Biochemist: The target is an ABM domain-containing protein.

Target sequence: MFVKLYSYHIKSDKEEEYLKIQQEADGIYSSFIDEKTLHLQSKKDKTKWLEIHIYKNEKIYNDCIQIIDRQPEIQVLYKRFLEVITSNEEMAEEDYQLIDLKANRIRTGD

Starting binder sequence: GKEEKEIKKLRKELEELVSIDKKEFEELFEGIKKQNVNLNHVKKIKDKKKRRKAVIIAAEISDLFKELEKSQ

Here is the predicted structure of the unmutated complex.
Amino acid sequence: MFVKLYSYHIKSDKEEEYLKIQQEADGIYSSFIDEKTLHLQSKKDKTKWLEIHIYKNEKIYNDCIQIIDRQPEIQVLYKRFLEVITSNEEMAEEDYQLIDLKANRIRTGD
Amino acid sequence: GKEEKEIKKLRKELEELVSIDKKEFEELFEGIKKQNVNLNHVKKIKDKKKRRKAVIIAAEISDLFKELEKSQ
């Protein structure tokens, strides 16, 4: 599985708006693409978040995400998102491959 | 060639999934050919699994047309 990870800080008084934005965005993306999304808040720094998206494979991500990103509703949500993060320059994006250790156990007697 | 044959197969599958009139489908398909997939036609599919599949097929057709352009 293919994974996109975003890390950023949310303004301390904007958490409720951030969660509302993410809830609306998830509703739109999940209507058009099969994905799982995780939102992780740091226990040590309540302003620090990780946003994790899991796709079946990179081809599905590459094929579909640009189509959805061009929707006017998504563009509006992104502008609202930029207003709640503390710094756009500090936002990080990383790509990962999800490794399923249990899938390698098929040879041991399924 | 092989791309045109695959496009014909995927077009038929997409047309069955979206279940819209022929004129509206031609508008959707012309957009796909030009790398502009109009999700307004796809939003009409009420079954979430079928709607998601239609997006995948539309994207794949768009990629095949893009590859045909490069070979010219």
């Amino acid at each position: 599985m293919f994974v996109k990870l975003y890390s950023y800080h949310i303004k301390s008084d904007k958490e409720e708006e951030y969660l509302k934005i993410q809830q609306e965005a998830d509703g739109i993306y999940s209507s058009f693409i099969d994905e799982k999304t995780l939102h992780l808040q740091s226990k040590k720094d309540k302003t620090k978040w990780l946003e994790i998206h899991i796709y079946k494979n990179e081809k599905i991500y590459n094929d579909c995400i640009q189509i959805i990103d061009r929707q006017p509703e998504i563009q509006v949500l992104y502008k609202r998102f930029l207003e709640v993060i503390t710094s756009n320059e500090e936002m990080a994006e990383e790509d990962y491959q999800l490794i399923d250790l249990k899938a390698n156990r098929i040879r041991t007697g399924d | 060639g092989k791309e045109e044959k695959e496009i014909k197969k995927l077009r038929k599958e997409l047309e069955e999934l979206v279940s819209i009139d022929k004129k509206e489908f031609e508008e959707l398909f012309e957009g796909i050919k030009k790398q502009n997939v109009n999700l307004n036609h796809v939003k009409k599919i009420k079954d979430k699994k079928k709607r998601r599949k239609a997006v995948i097929i539309a994207a794949e057709i768009s990629d095949l047309f893009k590859e045909l352009e490069k070979s010219q």

Structural biologist: All structures and outcomes here are computed predictions, untested by experiment.

Biochemist: Does the binder's V55D mutant bind more tightly than the starting design?

Structural biologist: No, predicted binding is far weaker. V55, on binder helix 4, rests against target F32 and C64, and the mutant cannot be placed reliably. Burying a charge on that nonpolar patch is probably costly. The start remains our baseline.

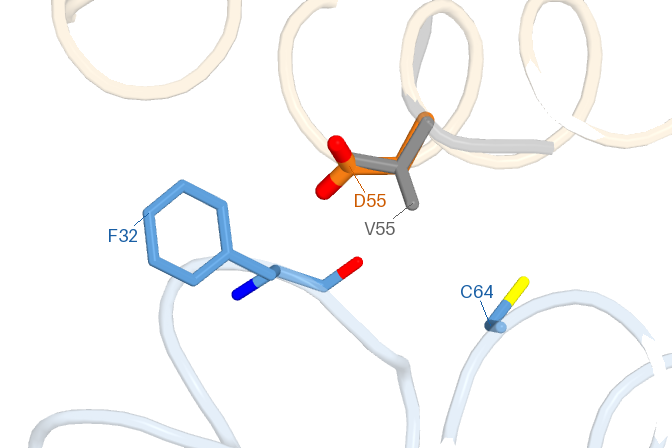
V55D overlaid on the earlier pose, with the old side chain gray, the new one orange, and target F32 and C64 blue. Each close-up shows one of several predicted models, with close polar atoms joined by dashes; the description keeps to bonds found in a majority of the models.

Biochemist: Say we put L39Y into the binder. Gain, loss, or no real change?

Structural biologist: A large predicted loss. L39, on helix 3, nestles among target F32, I67, I68 and Q71. With tyrosine no convincing complex emerges, perhaps because the ring is too bulky.

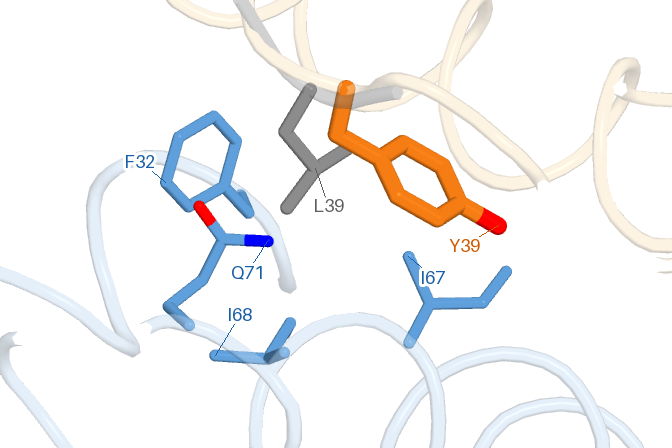
L39Y overlaid on the earlier pose, beside target F32, I67, I68 and Q71.

Biochemist: Does S19P damage binding?

Structural biologist: It doesn't; predicted binding improves. Neither residue in this binder loop makes steady contact with the target, so the contacts don't explain it, though proline might stiffen the loop. S19P joins the baseline.

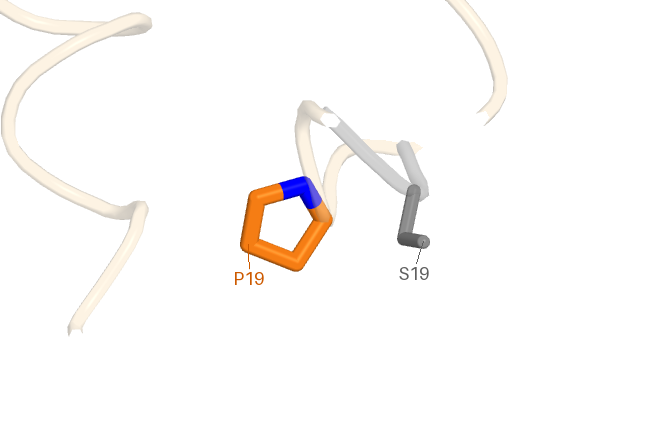
S19P, with no target residue close enough to draw.

Biochemist: Do L39Y and N40E together make a better or a worse binder?

Structural biologist: A far worse one, by prediction. N40 has no lasting target contact to lose, and the binding mode again becomes uncertain. L39Y does that alone, so it could account for the result.

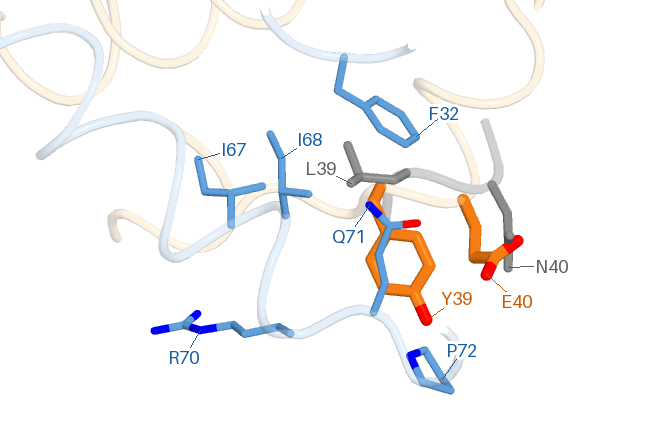
L39Y and N40E, with target F32, I67, I68, R70, Q71 and P72.

Biochemist: Does the R52Q mutant bind more tightly than the baseline?

Structural biologist: No, modelled binding is essentially unchanged. Glutamine on helix 4 keeps the hydrogen bond to the target's S30 backbone and still lies against F32, I33 and D34. The salt bridge to D34 disappears, so it seems dispensable. The baseline keeps R52.

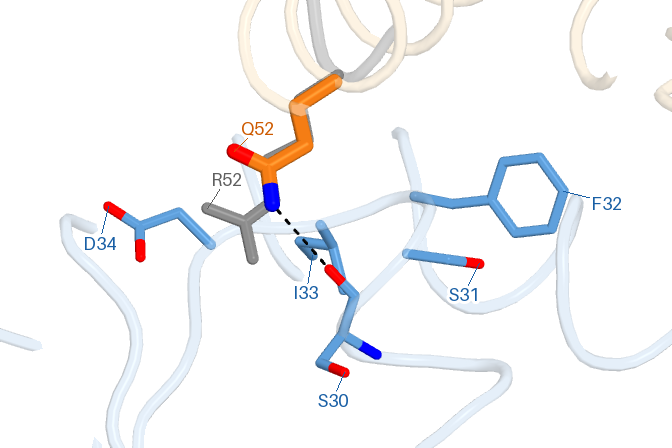
R52Q, with target residues S30 through D34.

Biochemist: Suppose we combine I56E and L68I. Gain, loss, or no real change?

Structural biologist: No real change is predicted. I56 grazes target C64, whereas glutamate leans on target I60. Binder position 68 has no steady contact either way. Binder E60 gains a salt bridge to target K59 but also nears the negative target D63. Neither edit is kept.

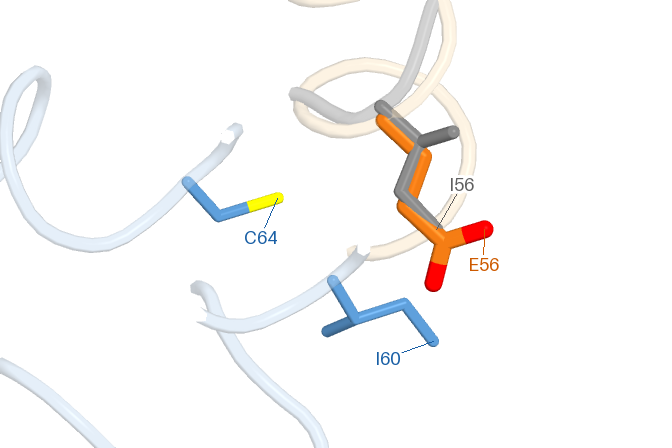
I56E, with target I60 and C64.

Biochemist: Does R51Y harm binding?

Structural biologist: It does; predicted binding suffers badly. R51, on helix 4, hydrogen-bonds to the target's S31 backbone and lies against F32. The mutant has no dependable placement, plausibly because a rigid ring cannot reproduce arginine's reach and bonding.

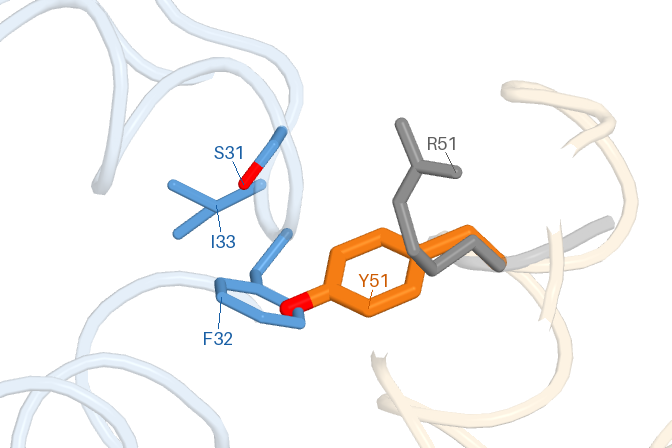
R51Y overlaid on the earlier pose, beside target S31, F32 and I33.

Biochemist: Would R51E give a better or a worse binder?

Structural biologist: A much worse one is expected, with no clear docking arrangement. Glutamate is shorter and cannot donate a hydrogen bond, so it probably cannot replace arginine against target S31 and F32.

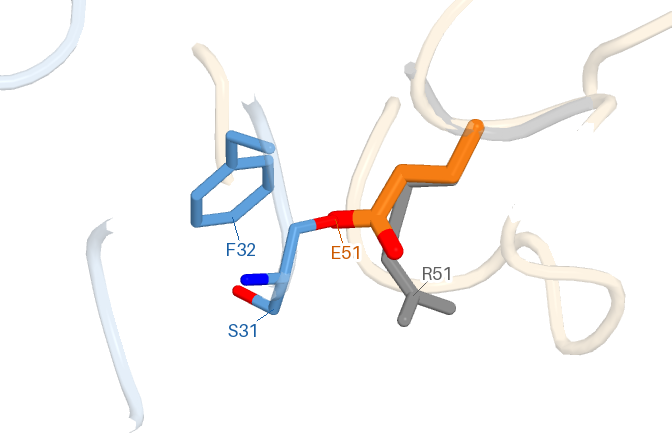
R51E overlaid on the earlier pose, beside target S31 and F32.

Biochemist: Does the binder's D63M mutant hold the target more tightly?

Structural biologist: Yes, it is predicted to. Binder D63, on helix 4, sits near the target's own D63, which methionine only brushes. Relief of charge repulsion is the likely reason. Binder E60 again approaches target K59 and D63, though that accompanied no gain earlier. D63M enters the baseline.

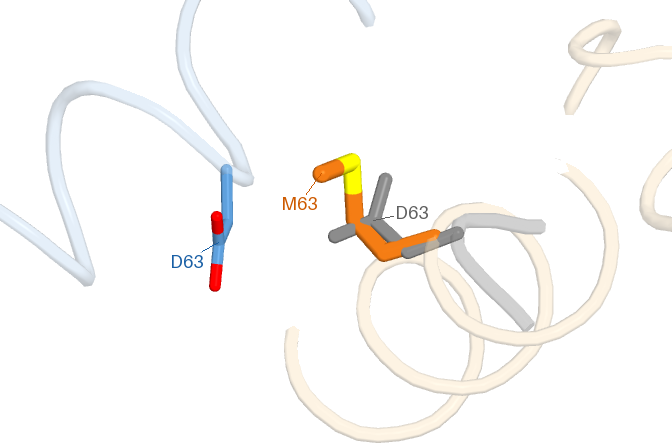
Binder edit D63M, with target D63.

Biochemist: Say we make L68I alone. Gain, loss, or neither?

Structural biologist: No real change in computed binding. Neither side chain at this helix 4 position engages the target consistently, and leucine stays.

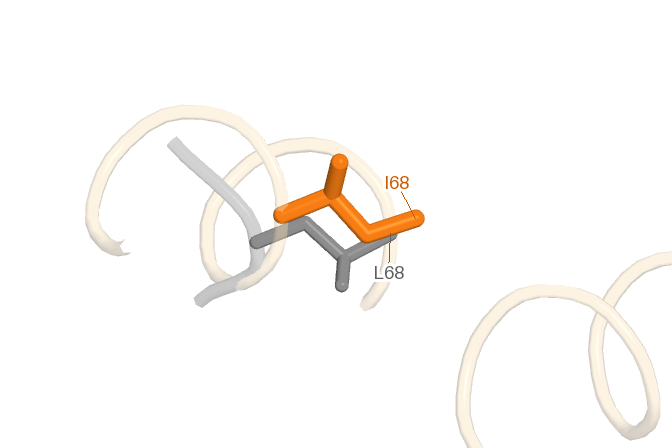
L68I, with no target residue near enough to show.

Biochemist: Is V55I damaging?

Structural biologist: It is; modelled binding suffers. Isoleucine retains target F32 and C64 and also reaches I67 and I68, but binder R52 loses a hydrogen bond to the target's I33 backbone. The extra bulk may nudge the helix out of position.

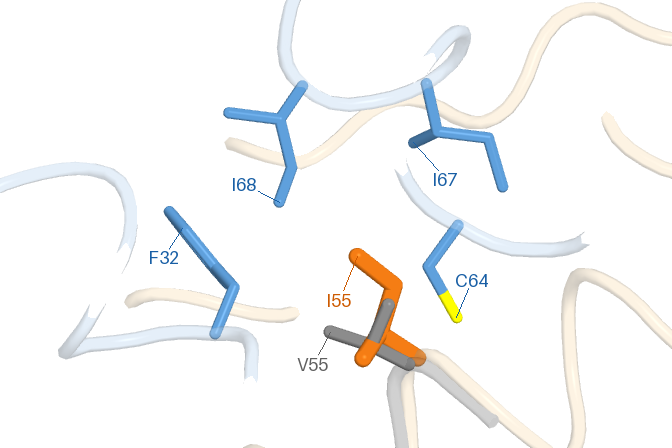
V55I, with target F32, C64, I67 and I68.

Biochemist: Is the binder better or worse with K48T and A59K?

Structural biologist: Far worse, in the prediction. K48 skims target S30 and S31, and threonine skims only S30. A59 sits against target D63; lysine extends to I67 too, while binder E60 loses its salt bridge to target K59 and its proximity to target D63. Crowding by lysine is plausible, but neither edit is tested alone.

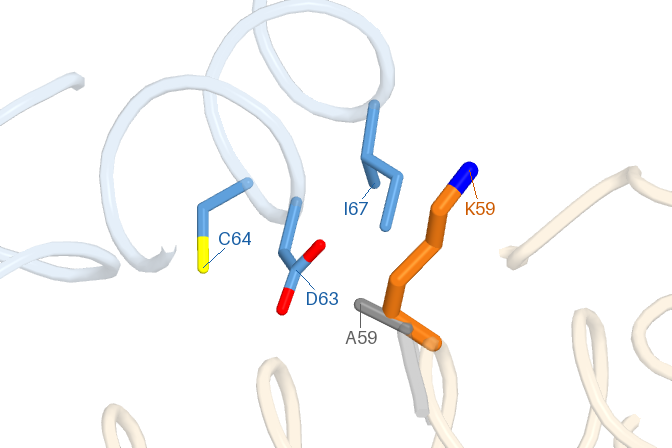
A59K, with target D63, C64 and I67.

Biochemist: Does a mutant with Q35E and M63N bind more tightly than the baseline?

Structural biologist: Yes, predicted binding is tighter. Binder loop residue 35 keeps its backbone hydrogen bond to target R70, while asparagine replaces methionine's glancing contact with a hydrogen bond to target D63. That bond may help, though the edits' contributions aren't separated. Both carry forward.

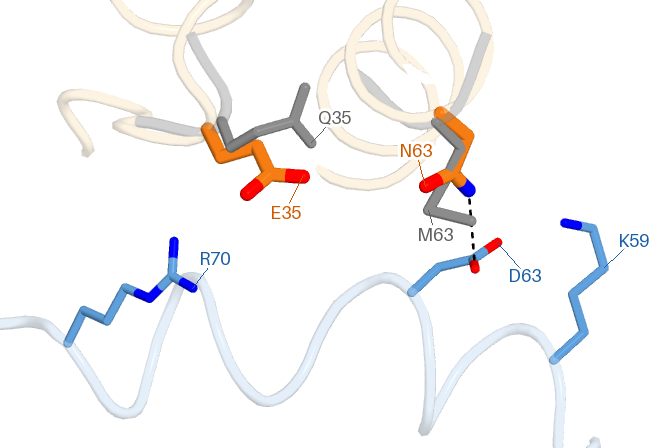
M63N and Q35E, with target K59, D63 and R70.

Biochemist: Suppose we introduce E35L and R51H. Gain, loss, or no real change?

Structural biologist: A large computed loss. The baseline uses these positions to hold target R70, S31 and F32, and the mutant finds no trustworthy fit. Losing R51 is the likelier cause, given its other replacements, but E35L may contribute.

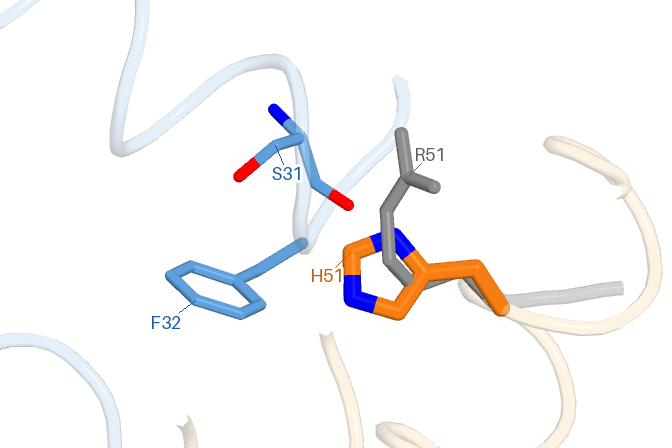
R51H, with target S31 and F32.

Biochemist: Does E35R hurt binding?

Structural biologist: It doesn't; predicted binding is stable. The backbone hydrogen bond to target R70 survives the charge reversal, suggesting that side-chain charge matters little here. The baseline retains E35.

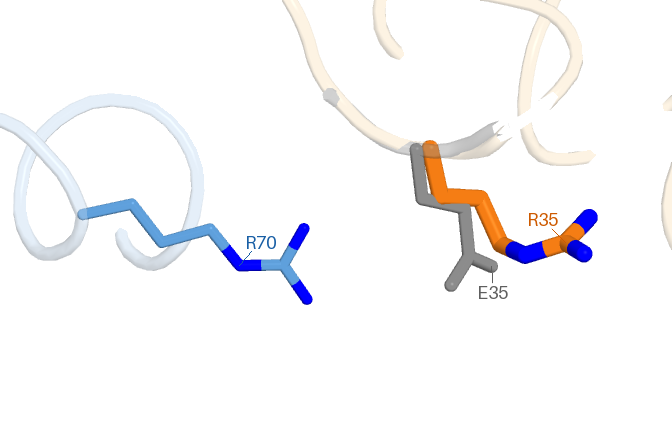
E35R, with target R70.

Biochemist: Do L39Y and V55F make the binder better or worse?

Structural biologist: Much worse, according to the prediction. Leucine and valine together cover target F32, C64, I67, I68 and Q71, and the two aromatic replacements yield no credible complex. Overfilling is possible, but L39Y is so disruptive alone that V55F cannot be judged.

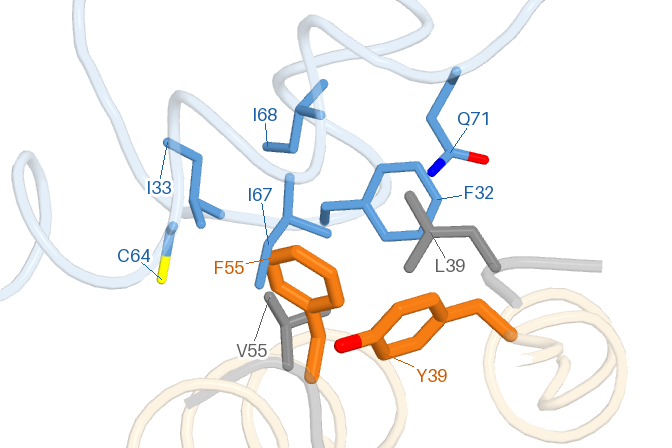
V55F and L39Y, with target F32, I33, C64, I67, I68 and Q71.

Biochemist: Which design is best overall?

Structural biologist: The one carrying S19P, Q35E and D63N relative to the start. It is predicted to bind far better than the starting design, with a confidently modelled interface.

Final sequence: GKEEKEIKKLRKELEELVPIDKKEFEELFEGIKKENVNLNHVKKIKDKKKRRKAVIIAAEISNLFKELEKSQ

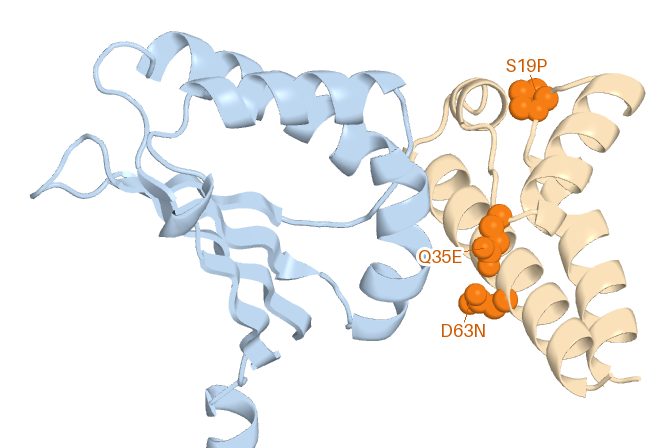
The final complex, with the target pale blue, the binder pale orange, and side chains that differ from the start as orange spheres.

Biochemist: What does this target want from a binder?

Structural biologist: The predictions favor modestly sized nonpolar side chains over target F32, C64, I67 and I68: leucine at binder position 39 and valine at 55, flanked by V37 and V42. They favor arginine at binder 51, bonding to the target backbone beside F32, while 52 accepts arginine or glutamine. Opposite target D63, they prefer a neutral residue at binder 63, asparagine in the best design, and possibly a small one at 59. Binder 35 holds target R70 through its backbone and tolerates either charge, and proline is favored at 19 despite making no steady contact.

In the binder, they argue against tyrosine at 39, negative charge or added bulk at 55, replacing R51, and aspartate at 63.